# Design review: a minibinder against a Pseudomonadota iron transporter

The binder covers a surface of this iron transporter that runs from exposed strands, across a short tyrosine-bearing helix, to a loop rich in basic residues. Nothing here has been measured: every structure and every effect on binding is a model's prediction.

Target sequence: MKTSTRAFTAAAMLTGSLVLAGHAIAGEVVVGEPVEKHGMEIGAVYLQPVMMTPELPGMGEKDIHLEADIAALPGNNNGAGAWVPYLGITFTLTKDGSDWSRTGAFMPMVASDGPHYGANIKLDGPGKYHVVYHIDPPPYQGFYRHKDKETGVGKWWVPFDVEWDFAYVGTGKKGGY

Starting binder: LRQFKPLFETMNLPELYPLVNILKPIQIGFSESKLSDKDKKEAVAIVAELIGVVYEVTREKEDEEDQ

Computed backbone of the complex, before any changes:
């Protein structure tokens, strides 16, 4: 696998483990450009809804599987390139020109290409959407850190948001998924 | 709801962190409910304020631990 894209398309000859680990699988649609914040690269993609266990109600009614792909950058408490576990992530979706909205939580899960955060989501048909991911640091999920001089790591960051605009063209069509 | 801040200040971090996991599903539940837009906005705002106070106290306690 390949060169990865970072800040510059012209300099995309570099290969990175997150892009490789979280790179688009066939059928994934990129929501927007990855965001770097608090020592993490944060990406958003969606694909067709996926079967999961434990089962959640209403899966057959969903339109997409939305993912938060989060990998450590240098200086993060998790080694560079590693998936960042124990995040609490919720989302807010809105649609341009409408009063429709949707909120929910991402679950951590694992697929054949590795772990990610995701949720199956019902959208409001084709259109332009805005999504906000609300991200809590690992202690909210019960994750401890060492703080002694010999083995300790630095403080966690405060909860924060990242957001994107994207177009959704519908399910099962060319240009969709 | 800021009047609950002193109560949260008596709690330790392992007791405080799970409160956000309790409050966020409640906030989502109100946001996704059949309430009127006005009532949803009010309910979501109340829960958001409470979450905000929990965040504030956890940050203060985290800073104290790093002294």
């Amino acid at each position: 696998m390949k060169t990865s894209t970072r800040a510059f398309t012209a300099a995309a000859m570099l290969t990175g483990s997150l892009v490789l680990a979280g790179h688009a699988i066939a059928g994934e649609v990129v929501v927007g450009e990855p965001v770097e914040k608090h020592g993490m690269e944060i990406g958003a993609v969606y694909l067709q809804p996926v079967m999961m266990t434990p089962e959640l109600p209403g899966m057959g009614e969903k339109d997409i599987h939305l993912e938060a792909d989060i990998a450590a950058l240098p200086g993060n408490n998790n080694g560079a390139g590693a998936w960042v576990p124990y995040l609490g992530i919720t989302f807010t979706l809105t649609k341009d020109g409408s009063d429709w909205s949707r909120t929910g939580a991402f679950m951590p899960m694992v697929a054949s290409d590795g772990p990610h955060y995701g949720a199956n989501i019902k959208l409001d048909g084709p259109g332009k959407y805005h999504v906000v991911y609300h991200i809590d640091p690992p202690p909210y999920q019960g994750f401890y850190r060492h703080k002694d001089k010999e083995t300790g790591v630095g403080k966690w960051w405060v909860p924060f948001d990242v957001e994107w605009d994207f177009a959704y063209v519908g399910t099962g069509k060319k240009g969709g998924y | 709801l800021r009047q609950f801040k002193p109560l949260f200040e008596t709690m330790n971090l392992p007791e405080l962190y799970p409160l956000v996991n309790i409050l966020k599903p409640i906030q989502i539940g109100f946001s996704e409910s059949k309430l009127s837009d006005k009532d949803k906005k009010e309910a979501v705002a109340i829960v958001a304020e409470l979450i905000g106070v929990v965040y504030e106290v956890t940050r203060e306690k985290e800073d104290e631990e790093d002294q």

The binder's helix 2 lies across target Thr103, Asp136 and Tyr140, while helix 3 runs past Tyr140 to target Arg145, Lys147 and Lys155. Residues cited with numbers up to 67 are the binder's, and higher numbers are the target's. Each mutant is compared with its parent, the best design so far.

## Y17V, I28N and E32Q

Tyr17 rests on target Pro139 and Tyr140, and Ile28 covers Thr90 and Thr103 to Ala105. Glu32 forms a salt bridge with Arg102 and hydrogen-bonds to Thr103. Following these mutations, the binder is predicted to bind far less tightly, and the parent stays.

No reliable pose emerges. Lost nonpolar packing and a lost charge pair could both contribute.

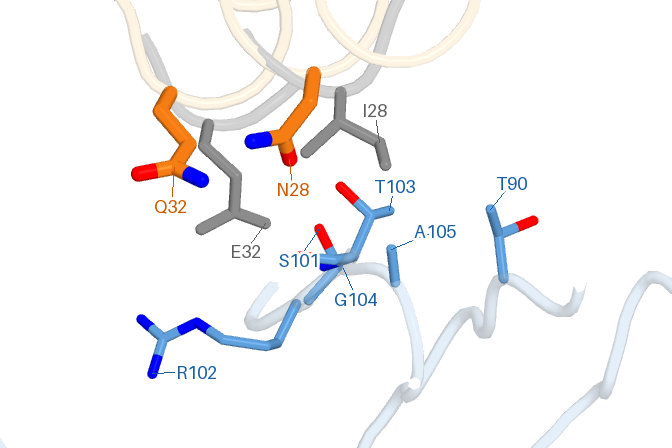
I28N and E32Q laid onto the parent's pose, with old side chains gray, new ones orange, and target residues, including Arg102 and Thr103, blue. Dashes in these pictures mark polar contacts in a single prediction; the text goes by what most predictions agree on, which may be fewer bonds.

## D37N and R59K

Asp37 has no lasting target contact. Arg59 lies against target Val158 and hydrogen-bonds to the Trp156 backbone, close to positively charged Lys155. Given these mutations, the model expects improved binding, and this mutant becomes the parent.

Asn37 hydrogen-bonds to target Asp99, and binder Lys41 now bonds to that residue's backbone. Lys59 keeps only the Val158 contact. Both mutations may ease repulsion between like charges, but neither is tested alone.

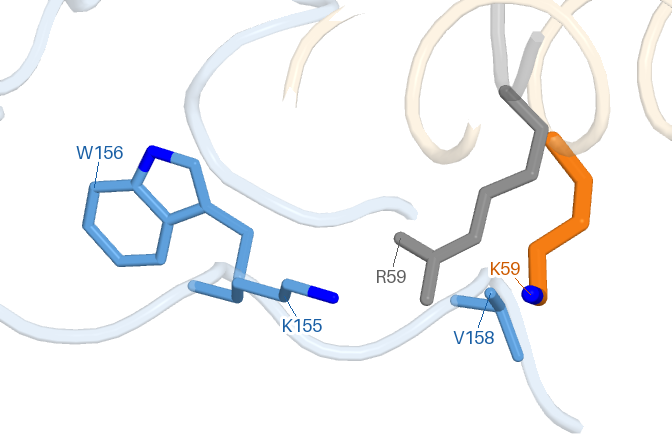
R59K with target Lys155, Trp156 and Val158.

## N21Q and Y55K

Asn21 hydrogen-bonds to target Gln141 and the Tyr140 backbone. Tyr55 hydrogen-bonds to Asp136 and lies against it, Tyr140 and Pro159. Relative to the parent, predicted binding deteriorates, so the pair is dropped.

Gln21 keeps its hydrogen bonds and adds packing with Tyr140, while Lys55 forms a salt bridge with Asp136 and still touches Tyr140 and Pro159. These contacts do not explain the decline.

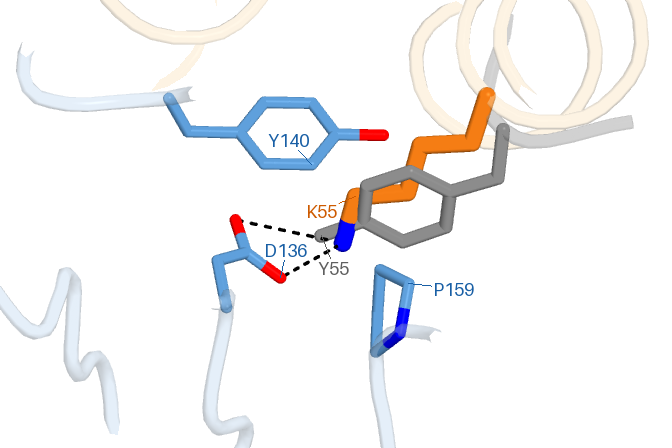
Y55K with target Asp136, Tyr140 and Pro159.

## N21Q, Q27M and Y55K

The same pair is joined by a mutation at Gln27, which leans on target Thr103 from helix 2. This mutant is modelled as binding more loosely than the parent and is set aside.

Met27 stays against Thr103, and Gln21 and Lys55 repeat their contacts. Methionine does not rescue the pair in this background.

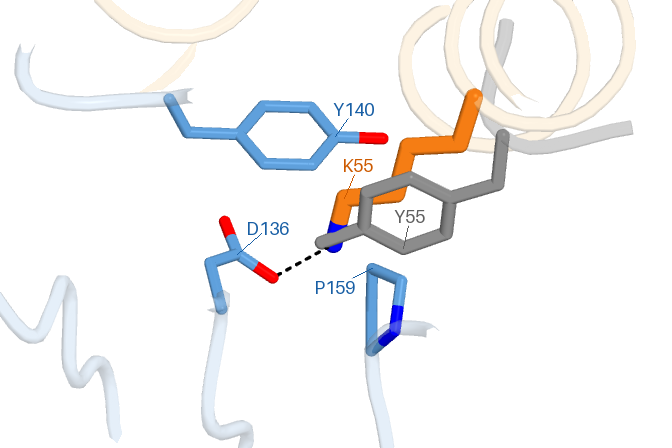
Y55K beside target Asp136, Tyr140 and Pro159.

## K41Y, Y55R and D66L

Along helix 3, Lys41 contacts target Asp99 and Ser101, Tyr55 bonds to Asp136, and Asp66 forms salt bridges with Arg145 and Lys155. Following these mutations, the binder is expected to hold far less tightly, and the parent stands.

The model cannot place this mutant with confidence. Leucine cannot pair with the basic loop, which is one plausible cost among several.

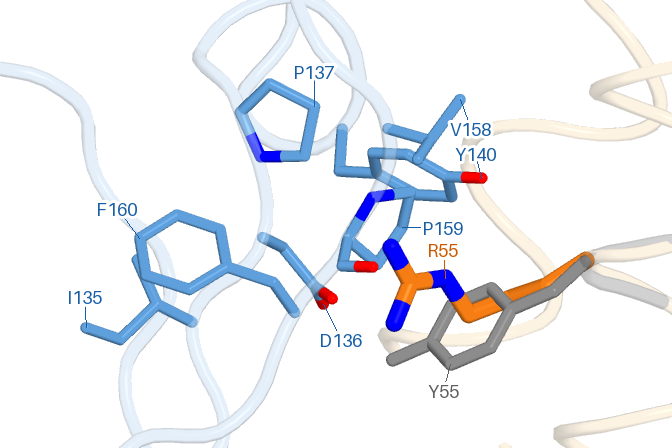
Y55R laid onto the parent's pose near target Asp136, Tyr140 and Pro159.

## N21D, K59Y and D66E

Asn21 bonds to target Tyr140 and Gln141, Lys59 touches Val158, and Asp66 pairs with Arg145 and Lys155. Given these mutations, the model expects greatly diminished binding, so none is kept.

The pose is uncertain. A new charge at position 21, a bulky ring at 59 or a longer acid at 66 could each disturb the fit.

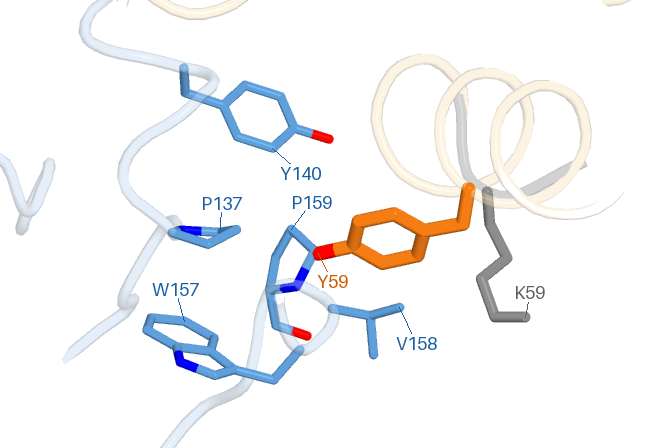
K59Y laid onto the parent's pose near target Tyr140, Trp157, Val158 and Pro159.

## N21Q and P25V

Asn21 bonds to the target's short helix, while Pro25, a turn further along helix 2, has no regular partner. Against the parent, computed binding deteriorates sharply, and the mutant is discarded.

No dependable pose is found. Other Gln21 mutants do dock, so Pro25 may help shape helix 2, although P25V is not isolated.

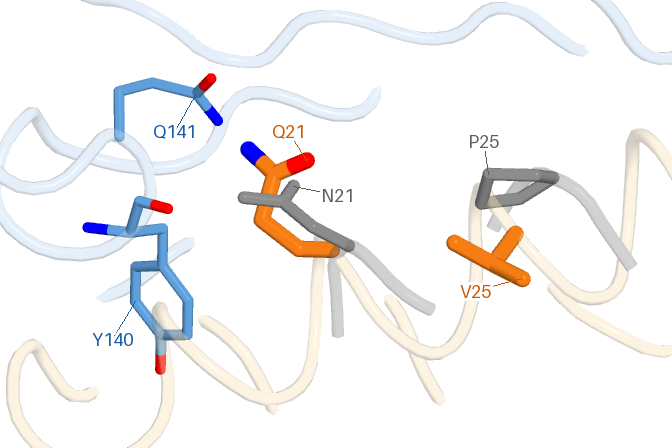
N21Q and P25V laid onto the parent's pose with target Tyr140 and Gln141.

## Y17F, T58V and E65L

Tyr17 sits on target Pro139 and Tyr140, Thr58 grazes Tyr140, and the Glu65 backbone hydrogen-bonds to Lys147. The prediction for this mutant is looser binding, and the parent remains.

Phe17 and Leu65 preserve those contacts and Val58 settles against Tyr140, but binder Lys41 loses touch with target Ser101. Removing an acid beside the basic loop may hurt, though the contacts give no clear cause.

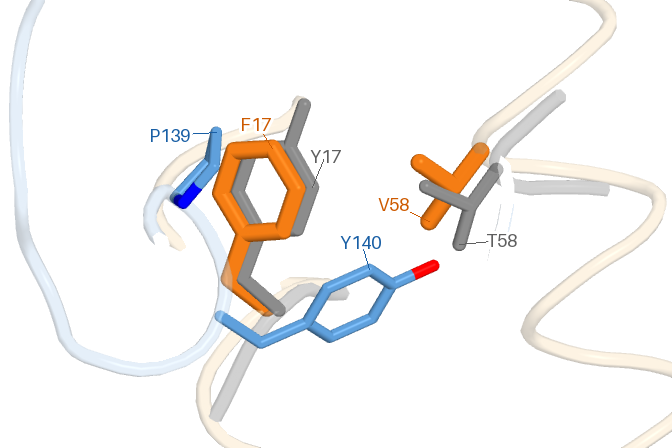
Y17F and T58V with target Pro139 and Tyr140.

## Y17K and N37Q

Tyr17 covers target Pro139 and Tyr140, and Asn37 hydrogen-bonds to Asp99. Following these mutations, the binder is predicted to bind less tightly, so neither is retained.

Lys17 reaches only Tyr140, and Gln37 leaves Asp99 for Arg102. Binder Glu65 and Asp66 also lose their bonds to target Lys147 and Arg145, suggesting that the whole binder shifts.

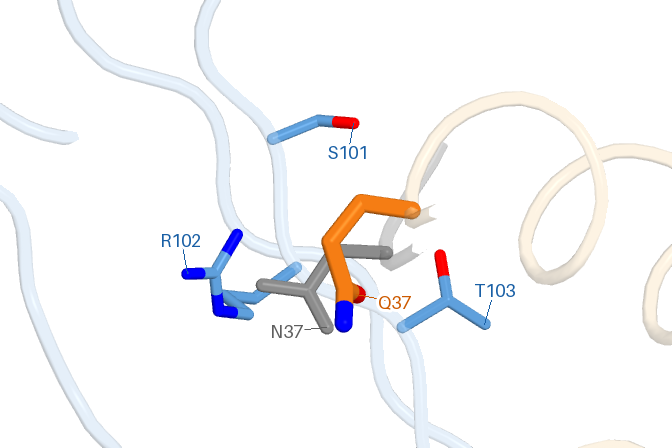
N37Q with target Ser101, Arg102 and Thr103, the parent laid onto the mutant's pose.

## R2Q, P18Q and Y55K

Arg2 in helix 1 and Pro18 in helix 2 make no consistent target contact, while Tyr55 meets Asp136, Tyr140 and Pro159. Given these mutations, the model expects improved binding, and all three pass into the new parent.

Neither glutamine engages the target. Lys55 pairs with Asp136 and touches Tyr140 and Pro159, just as in the earlier, discarded Y55K mutants, so its salt bridge alone cannot explain the gain. Replacing Pro18 might steady helix 2.

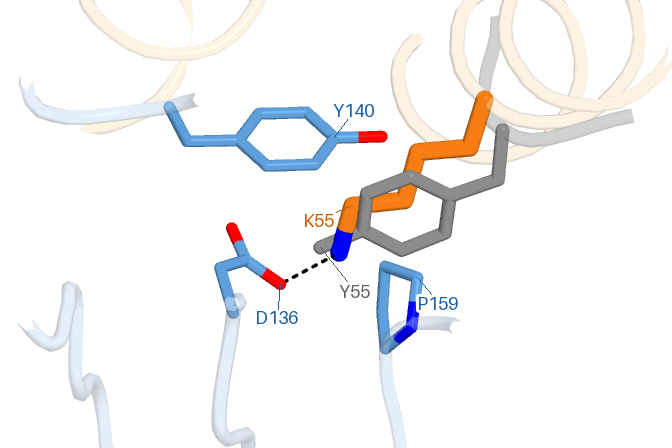
Y55K among target Asp136, Tyr140 and Pro159.

## N21Q, Q27M and K34N

Asn21 bonds to target Gln141 and the Tyr140 backbone, Gln27 rests on Thr103, and Lys34 sits in a loop without a steady partner. Relative to the parent, predicted binding improves, and this mutant takes its place.

Gln21 keeps the Gln141 bond and trades the backbone bond for packing against Tyr140. Met27 touches Thr103, and Asn34 remains unengaged. This design differs from the discarded N21Q, Q27M and Y55K mutant only by R2Q, P18Q and K34N. Together these matter without direct contact, perhaps through binder shape or reduced positive charge.

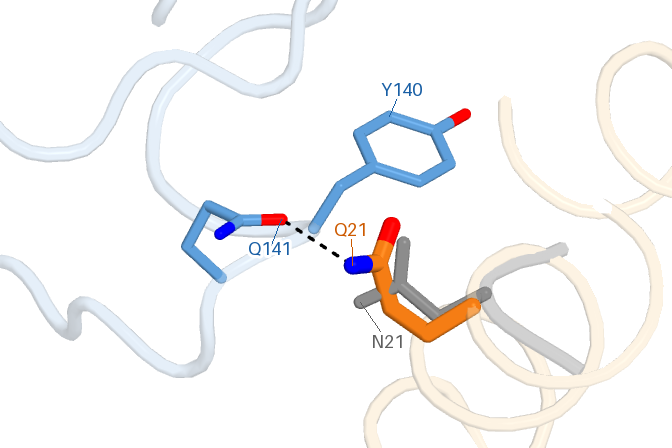
N21Q with target Tyr140 and Gln141.

## Y17E, V44L and D66I

Tyr17 lies on target Pro139 and Tyr140, Val44 brushes Thr103, and Asp66 pairs with Arg145 while touching Lys155. This mutant is modelled as binding far more loosely and is dropped.

Its placement is unreliable. An acid on a nonpolar patch and a hydrocarbon beside basic residues are both likely mismatches.

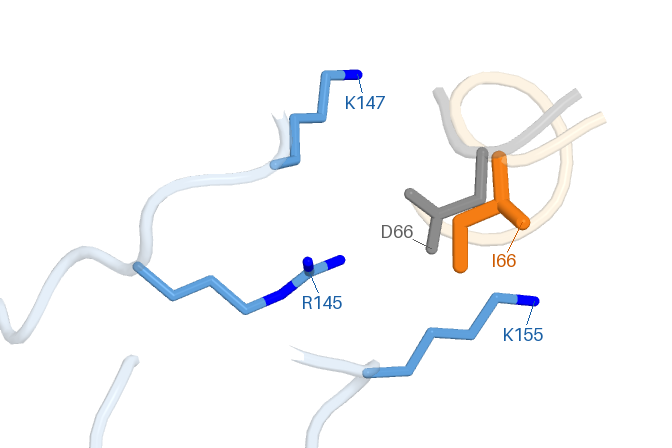
D66I laid onto the parent's pose with target Arg145, Lys147 and Lys155.

## Y17L, M27A and K55R

Tyr17 contacts target Pro139 and Tyr140, Met27 covers Thr103, and Lys55 pairs with Asp136. Following these mutations, far weaker binding is predicted, and the parent stays.

The model settles on no trustworthy pose. Smaller side chains at 17 and 27 may lose packing, and arginine's broad tip may fit poorly at 55 despite keeping the charge.

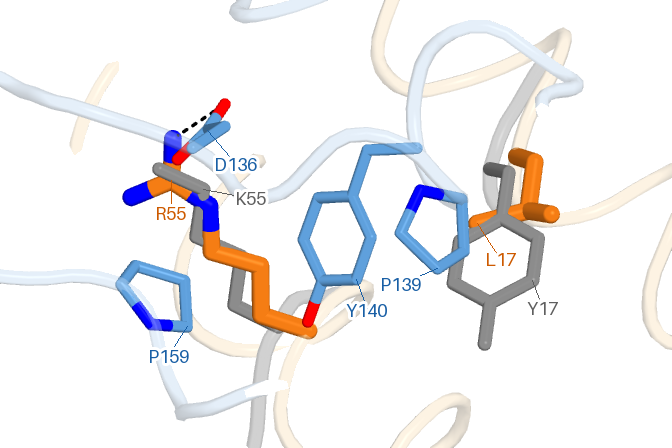
K55R and Y17L with target Asp136, Pro139, Tyr140 and Pro159.

## P14I, T58N and E65R

Pro14 and Thr58 skim target Tyr144 and Tyr140, respectively. Glu65 holds Lys147 through a salt bridge and a backbone hydrogen bond. Given these mutations, the model expects much diminished binding, so none is adopted.

Ile14 remains marginal and Asn58 gains a hydrogen bond to Tyr140, but Arg65 puts positive charge beside Arg145 and Lys147. Repulsion is a likely contributor, though it is not tested separately.

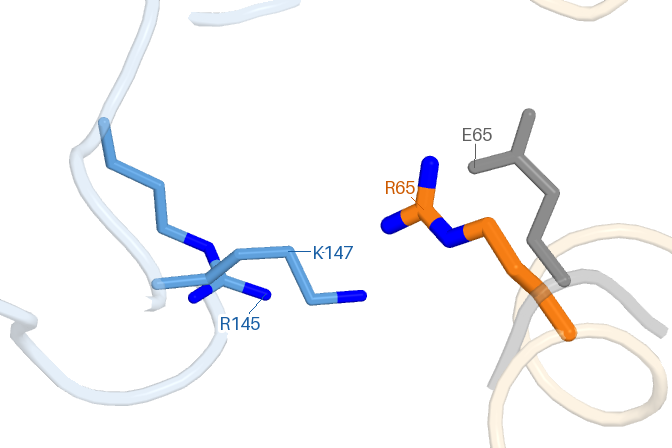
E65R with target Arg145 and Lys147.

## Q21N, K55Y and T58V

Gln21 contacts target Tyr140 and Gln141, Lys55 pairs with Asp136, and Thr58 just reaches Tyr140. Computed binding persists roughly unchanged, and the parent is retained.

Asn21 and Tyr55 recover their original contacts and Val58 lies against Tyr140, while binder Glu65 loses its salt bridge to target Lys147. Either these alternatives are comparable or their effects cancel.

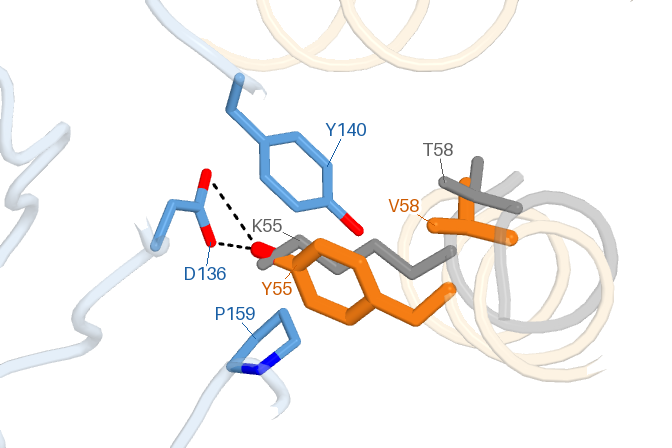
K55Y and T58V with target Asp136, Tyr140 and Pro159.

## The resulting design

The best design carries R2Q, P18Q, N21Q, Q27M, K34N, D37N, Y55K and R59K. It is predicted to bind far better than the start, with a confidently modelled interface.

Final binder: LQQFKPLFETMNLPELYQLVQILKPIMIGFSESNLSNKDKKEAVAIVAELIGVVKEVTKEKEDEEDQ

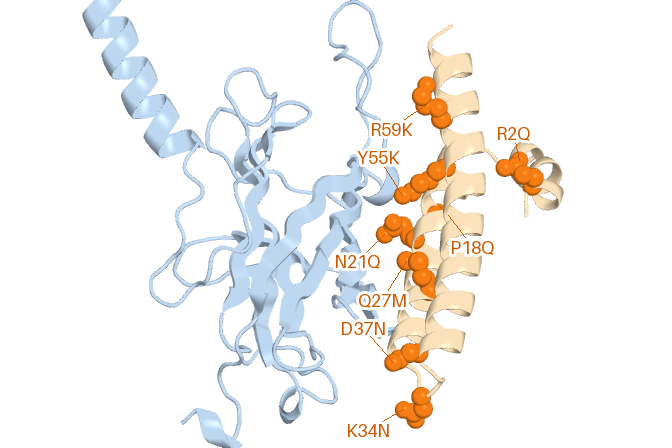
The final complex, with the target pale blue, the binder pale orange, and side chains that differ from the start as orange spheres.

## What this target wants

The predictions favor packing around target Tyr140, supplied by binder Tyr17, Val20, Gln21 and Lys55. An amide at 21 bonds to target Gln141, while Lys24 and Lys55 pair with Asp136. Asn21 and Tyr55 serve about as well when accompanied by Val58.

Over the target's strands, the favored design places nonpolar Met27 and Ile28 and the small, polar Ser31 on Thr103, with Asn37 and Lys41 hydrogen-bonding to Asp99. At the other end, Lys59 rests on target Val158, and acidic Glu65 and Asp66 complement the basic loop.

The predictions disfavor mutants that replace Tyr17 or Pro25, put arginine at 55, or remove the acid at 65 or 66. Each warning comes from combined mutations, so individual blame is uncertain. Positions 2, 18 and 34 also deserve attention, since the same interface residues fare better in the model with neutral amides there.